# Reshaping a nanobody against a host range and adsorption protein

This site on the host range and adsorption protein poses a problem of mixed chemistry. Aromatic rings and a histidine lie among acidic side chains, spread over helix, strand and loop. A binder has to cover the greasy parts while compensating the polar groups for the water they lose.

The target sequence: MDARFFLKEPGEPTEGIDRLMKAHWITNPAFHRYHTYEGWLSTVRELIESNYRAEGFLVGTSGQAFAATIWMPVLDLHYGEVAYPIAHVVDPFWQGNVEVLRSVSKLRRECVYHLGVDRYLDVKHISDREQRQRLRSING

The starting binder, a 116-residue nanobody: QVQLVESGGGLVQPRGSLRLSCAASGFISDYGLMSWYRQAPGKEREMVSTINLKRDRTNYSDSVKGRFTISRDNAKNTVYLHMNSLKPEDTAVYYCNAGGNYDDPWGQGTQVTVSS

Folding the sequences together gives this model.
Amino acid sequence: MDARFFLKEPGEPTEGIDRLMKAHWITNPAFHRYHTYEGWLSTVRELIESNYRAEGFLVGTSGQAFAATIWMPVLDLHYGEVAYPIAHVVDPFWQGNVEVLRSVSKLRRECVYHLGVDRYLDVKHISDREQRQRLRSING
Amino acid sequence: QVQLVESGGGLVQPRGSLRLSCAASGFISDYGLMSWYRQAPGKEREMVSTINLKRDRTNYSDSVKGRFTISRDNAKNTVYLHMNSLKPEDTAVYYCNAGGNYDDPWGQGTQVTVSS
């Protein structure tokens, strides 16, 4: 398993995520309420590619990502400058693997460090009408 | 591919200071990111400091924050790590990296030893 990191400008493409995004779509039927797969994937790509961002991937021997953690700096009215998650996804097959989870957490930390911020928002989708954000420190 | 050469390591007493240099054979701005890592015997390589050249931002691990300063000289294609208030736990081989990936260029390392 190889970890890959990229610092990208707006307009630079993200590559090697199609298999991971398909698996994510299949296992999260909430996305199907407002999107087709093709429309959803297009939205995912636009959200990623239109922003200055740090991209972290775990890739297998095929070169396809099976985990992605993608972060951009934002100014938050409550927390100041923090990293915001554009995507934080692990292939369902690997979601129970402690080594994979540790590696993704390490990649998130590196993304946040390389953006030059020390805190990030942990965003959870709670229900159709609720998302929860929790401020976290990369050092604590 | 750019080549990186670290220098400035050595033996130092506790509370001492060192300045490490990472000289690049090409333009460091082309990578957008320069970082210092360290590896102590029997331990995993860990990030020490990073300089994001795209936005002029720096960051430090908690263990070195307030004691170490990363800086650059674009004219010399060199990144520095100013290390102050050194402790025995800072003993390690220090590596520079351009780009942030393991397959991006690494230097061969410079040994820093803080005597106890």

Every structure and change in binding here is computed, a plausible estimate rather than a measurement. Numbering runs sequentially along each chain, not by an antibody scheme. All swaps are in the binder, and each candidate is built on and compared with the incumbent, the best design so far.

## L53->F, K54->R and N101->S

With these swaps, the modelled complex seems more loosely bound. In the starting binder's CDR2, K54 lies against target L7 and Y52 and forms a salt bridge with E9, while L53 has no consistent partner. In CDR3, N101 touches target F5 and hydrogen-bonds to its backbone. The candidate cannot be placed reliably, so the cause stays open.

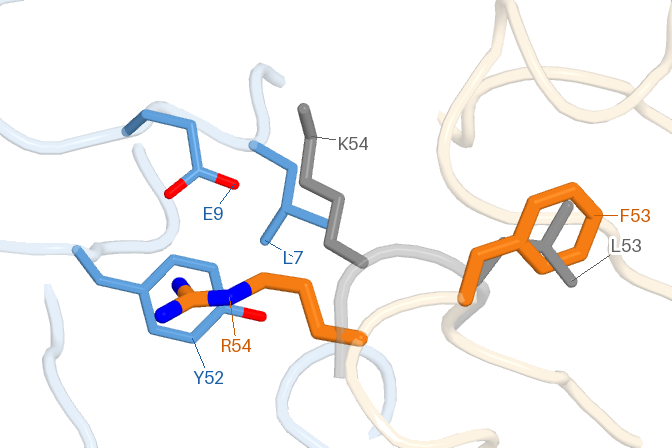
K54->R and L53->F overlaid on the incumbent's pose, with old side chains gray, new ones orange, and target L7, E9 and Y52 blue. The close-ups each come from a single predicted structure, whose polar contacts are dashed; the text goes by what most predictions agree on, which may be fewer bonds.

## S35->G, G99->E and N101->S

This set leaves the binder's predicted hold much looser. S35 in CDR1 only grazes target H114, as G99 in CDR3 does target F5. A glutamate beside that ring could be costly, as could shortening binder N101, but the effects cannot be separated.

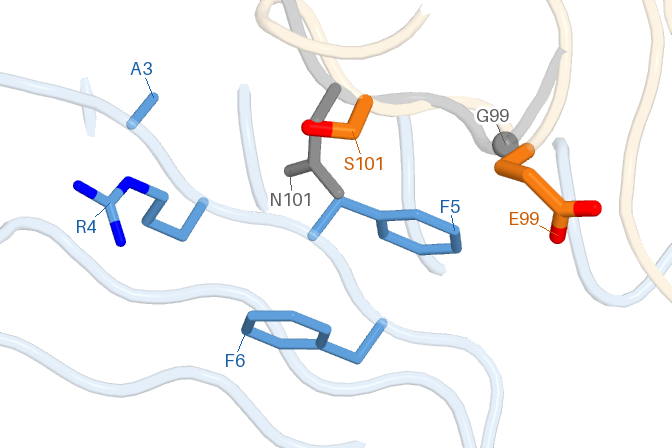
N101->S and G99->E on the incumbent's pose, near target R4, F5 and F6.

## K54->R

Alone, K54->R is predicted to compromise affinity. Arginine keeps the charge that pairs with target E9, so charge is apparently not enough. Its broader tip may fit poorly by target L7 and Y52 in this version of the binder, though no dependable pose shows that.

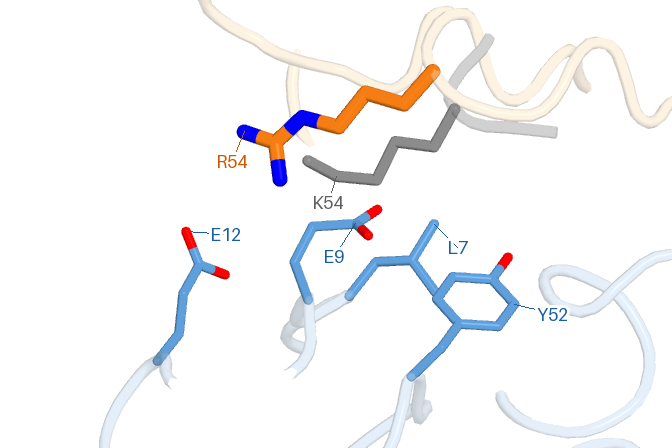
K54->R beside target L7, E9 and Y52.

## R55->D, R57->I and G100->V

What these swaps do to predicted binding is weaken it sharply. The CDR2 arginines R55 and R57 pair with target E9 and E81, respectively. Removing both and adding an acid plausibly sets the loop against an acidic surface, though valine at CDR3 position 100 might also crowd target F5.

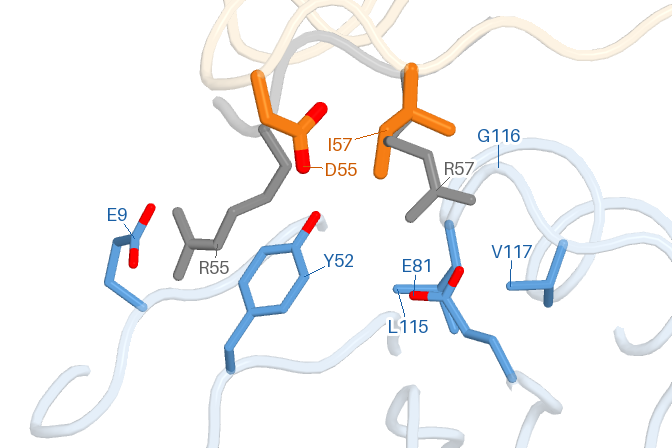
R57->I and R55->D on the incumbent's pose, with target E9, Y52 and E81.

## L33->S, K54->R and G99->S

This candidate is predicted to bind more strongly and becomes the incumbent, carrying all three swaps forward. In CDR1, L33 rests on target F5 and H114; serine gives up F5 but stays against H114 and adds a hydrogen bond to it. Binder S99 now meets target F5, and R54 keeps the salt bridge to target E9.

The neighbors adjust too. Binder R55 trades target E9 for E81 and reaches P73, binder N52 settles against target L115, and binder N101 loses its hold on target F5. This comparison cannot credit any single swap.

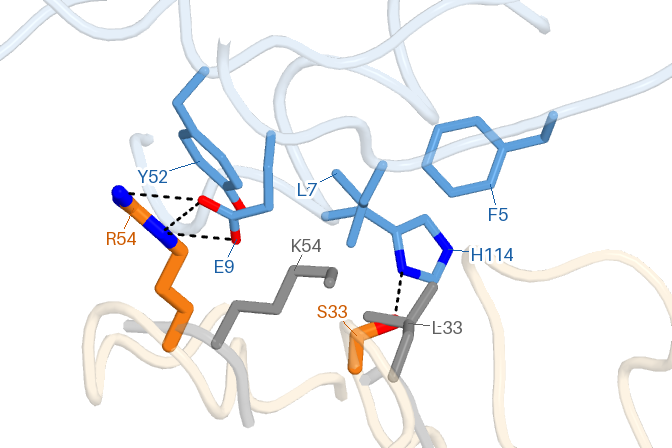
K54->R and L33->S with target F5, E9, Y52 and H114.

## R57->E

With R57->E, the computed complex seems far more loosely bound. Binder R57 pairs with target E81 and lies over G116. Glutamate both removes that pairing and brings like charges together, so repulsion is a reasonable suspect.

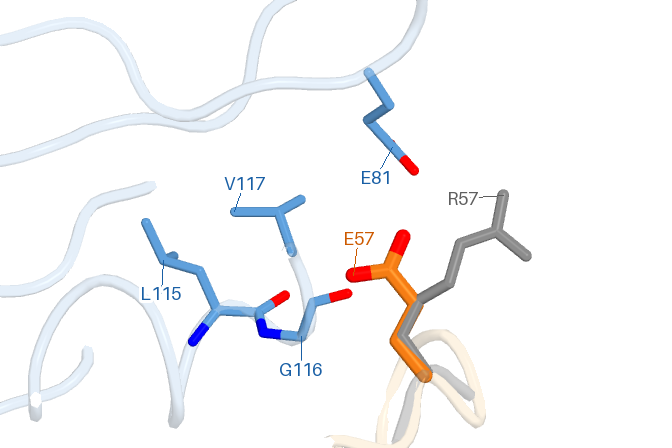
R57->E on the incumbent's pose, near target E81 and G116.

## S35->Y, R55->I and S99->N

These swaps leave the expected grip much looser. Binder R55 touches target Y52 and P73, pairs with E81 and hydrogen-bonds to the L115 backbone, and isoleucine can make neither polar link. The larger residues at binder positions 35 and 99 may also crowd target H114 and F5.

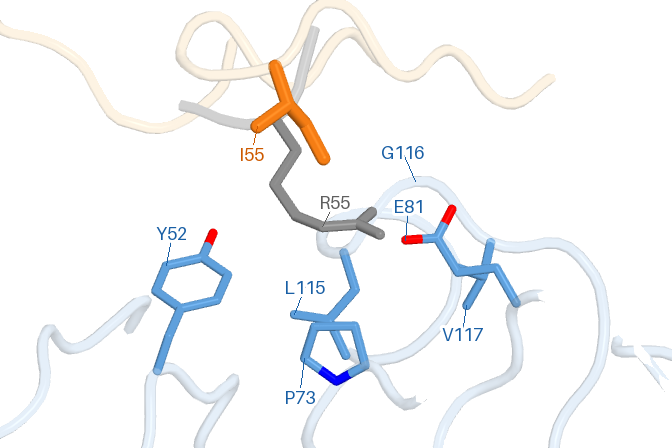
R55->I on the incumbent's pose, among target Y52, P73, E81 and L115.

## G100->D, N101->G and Y102->I

Rewriting this stretch of CDR3 severely compromises predicted affinity. Binder G100 makes a main-chain hydrogen bond with target L7, Y102 leans on target F6, and N101 between them makes only glancing contact. Moving the glycine could change the loop's shape, but the candidate's placement is too uncertain to tell.

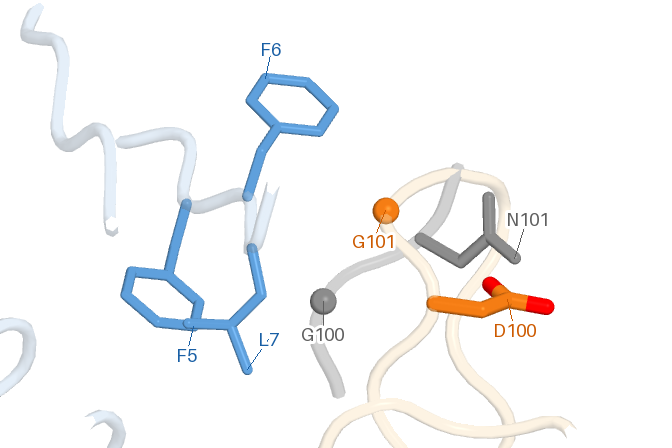
N101->G and G100->D on the incumbent's pose, along target F5, F6 and L7.

## N52->L, R57->E and N59->F

The modelled effect of this trio is to weaken binding greatly. In CDR2, N52 hydrogen-bonds to the target's Y52 and H114 backbone, and N59 to the backbone of target Y113 and V117. Hydrocarbon side chains cannot keep those bonds, although R57->E already causes a large loss by itself.

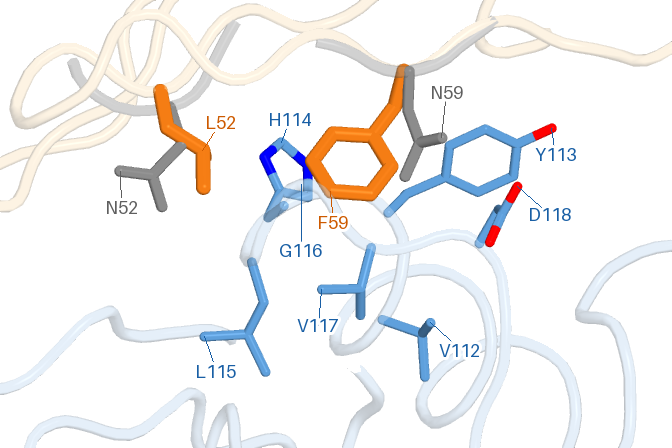
N59->F and N52->L on the incumbent's pose, along target V112 to D118.

## N59->F

The N59->F candidate is predicted to bind far less strongly than the incumbent. Asparagine lies against target Y113 and reaches the nearby main chain. Phenylalanine forfeits those hydrogen bonds and brings a rigid ring that is probably too large for the space.

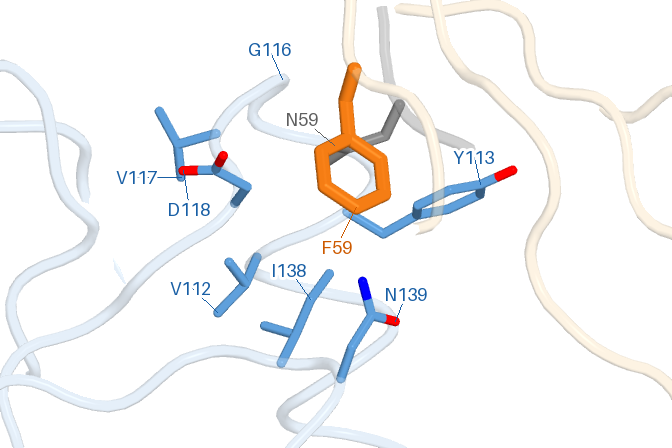
N59->F beside target Y113, V117 and D118.

## S33->L

With leucine restored at position 33, the modelled complex seems much more loosely bound. This isolates S33 as important to the incumbent, perhaps through its hydrogen bond to target H114. The starting design accommodates leucine, so the size of the penalty may depend on having R54 and S99 in the binder.

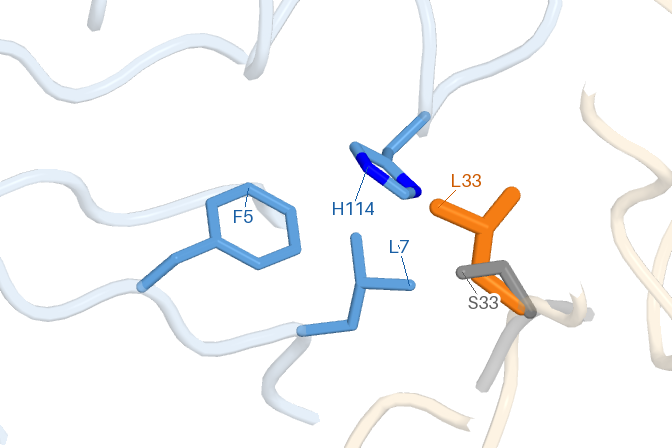
S33->L on the incumbent's pose, near target F5, L7 and H114.

## R54->Y, N59->H and G100->S

Together these leave the computed hold far looser. Tyrosine removes the charge facing target E9, histidine puts a ring beside target Y113, and serine may restrict the backbone that meets target L7. Without a trustworthy pose, any of them could be responsible.

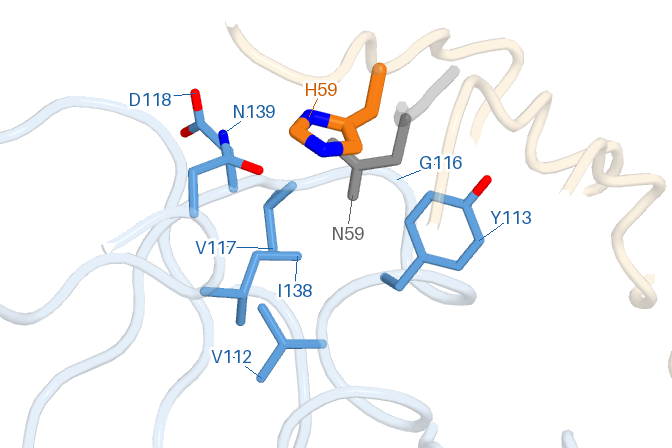
N59->H beside target Y113, V117 and D118.

## N52->T, R55->I and R57->K

These CDR2 swaps are expected to cut affinity steeply. Lysine preserves a positive charge near target E81, but isoleucine cannot reproduce the polar links of binder R55. Threonine may also be too short to span target Y52 and the H114 backbone as asparagine does.

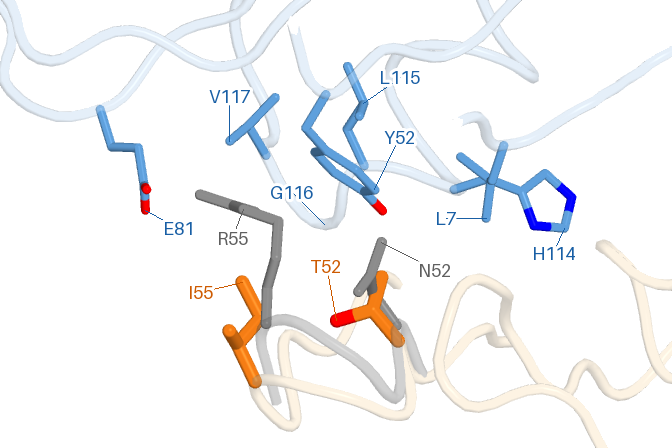
R55->I and N52->T on the incumbent's pose, with target Y52, E81, H114 and L115.

## S35->F, T58->M and N101->M

What this combination does to modelled binding is weaken it drastically. All three original residues only brush the target: S35 at H114, T58 of CDR2 at G116, and N101 at F5 and F6. Light contact need not mean spare room, but the contacts do not explain the loss.

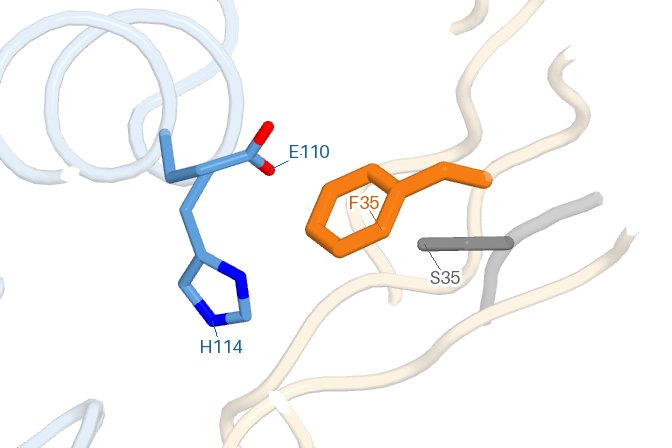
S35->F near target E110 and H114.

## S33->N, T50->F and R54->G

In the prediction, this candidate binds much less strongly than the incumbent. Binder S33 and, in CDR2, T50 both sit against target H114, with T50 also touching target Y113. Enlarging both may overfill the space along that helix, while glycine at 54 abandons target E9 and Y52.

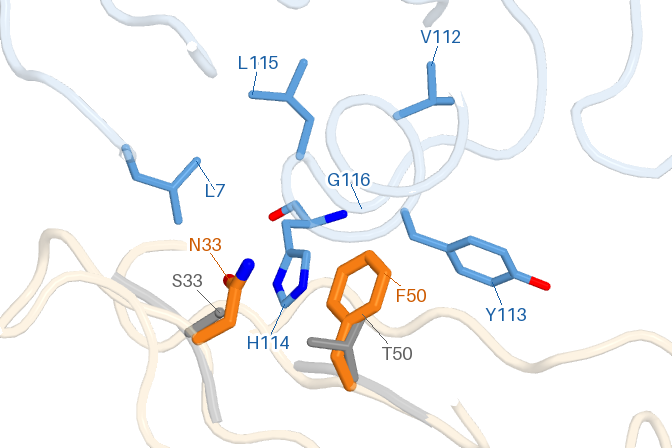
S33->N and T50->F on the incumbent's pose, against target Y113 and H114.

## Y102->I

With Y102->I alone, the predicted complex seems more loosely bound. Tyrosine rests on target F6, whereas isoleucine finds no lasting contact. The main-chain bond from binder G100 to target L7 also disappears, suggesting that the ring helps hold CDR3 against the strand.

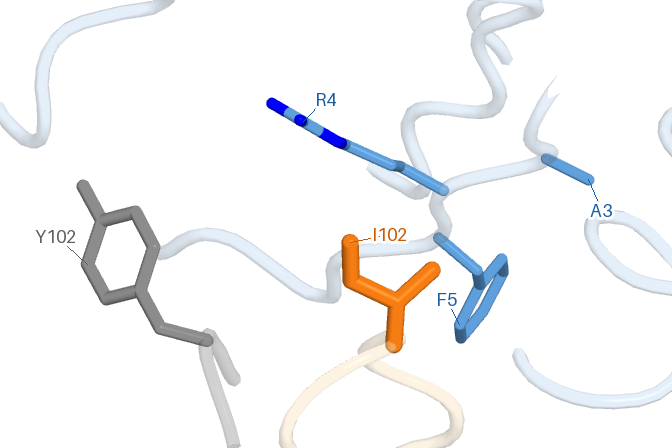
Y102->I near target A3, R4 and F5, with the incumbent overlaid on the candidate's pose.

## N59->V

N59->V leaves the predicted hold tighter, and this candidate becomes the incumbent. Valine surrenders asparagine's hydrogen bonds to the target backbone but nestles against Y113, V117 and D118. In the binder's framework, Y37 gains a hydrogen bond to target Y113 and M47 loses contact with target E110. Since phenylalanine removes the same bonds and fares badly, size and shape seem to matter more here than polarity.

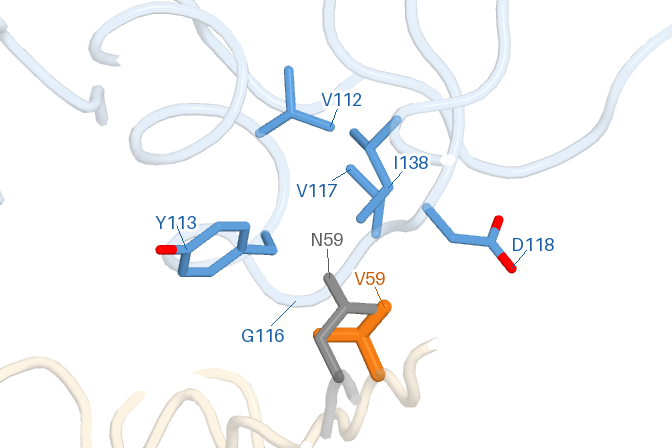
N59->V with target Y113, V117 and D118.

## R57->G

R57->G boosts predicted affinity and is kept. The salt bridge from this position to target E81 goes, and glycine merely skims target G116. No new contact explains the gain. Binder R55 already pairs with E81, so a second arginine may be redundant, and glycine may let the loop relax. The damage from R57->E therefore looks more like the cost of an added acid than of a lost salt bridge.

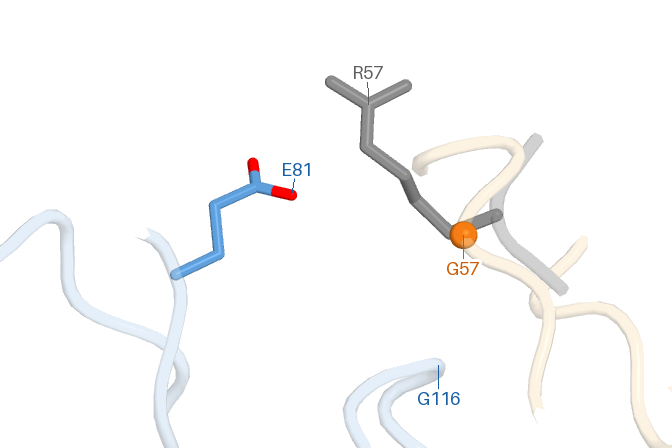
R57->G near target E81 and G116.

## The design with L33->S, K54->R, R57->G, N59->V and G99->S

The best design overall is this last incumbent: QVQLVESGGGLVQPRGSLRLSCAASGFISDYGSMSWYRQAPGKEREMVSTINLRRDGTVYSDSVKGRFTISRDNAKNTVYLHMNSLKPEDTAVYYCNASGNYDDPWGQGTQVTVSS

It is predicted to bind far more strongly than the starting nanobody, and its interface is modelled with confidence.

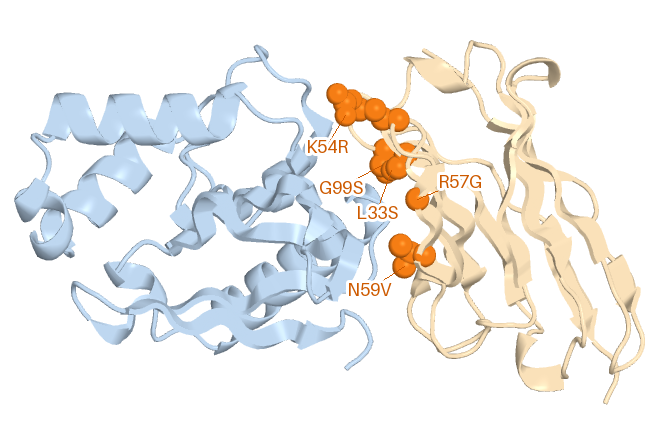
The final complex, with the target pale blue, the binder pale orange, and side chains that differ from the start as orange spheres.

## What this target wants

Around target Y113 and H114, the predictions favor compact binder residues: S33 to hydrogen-bond with the histidine, and T50 and V59 to fit against the tyrosine. Binder N52 adds polar links to target Y52 and the H114 backbone, though it is never changed alone.

For target E9 and E81, they favor one positive partner each, here binder R54 and R55, with glycine at 57. R54 depends on context, since it hurts when introduced alone. Along the target strand, they favor the aromatic Y102 of the binder on F6, with binder G100 bonded to the L7 backbone. The framework completes the modelled interface: Y37 and M47 meet target Y113, Y60 and D62 meet target N139, and K65 pairs with target D118.

The clearest things to avoid in the binder are glutamate at 57, phenylalanine at 59, isoleucine at 102, and leucine at 33 alongside R54 and S99. Bulk at 35 or 50 and the loss of R55 also look unfavorable, but only on the evidence of combined swaps.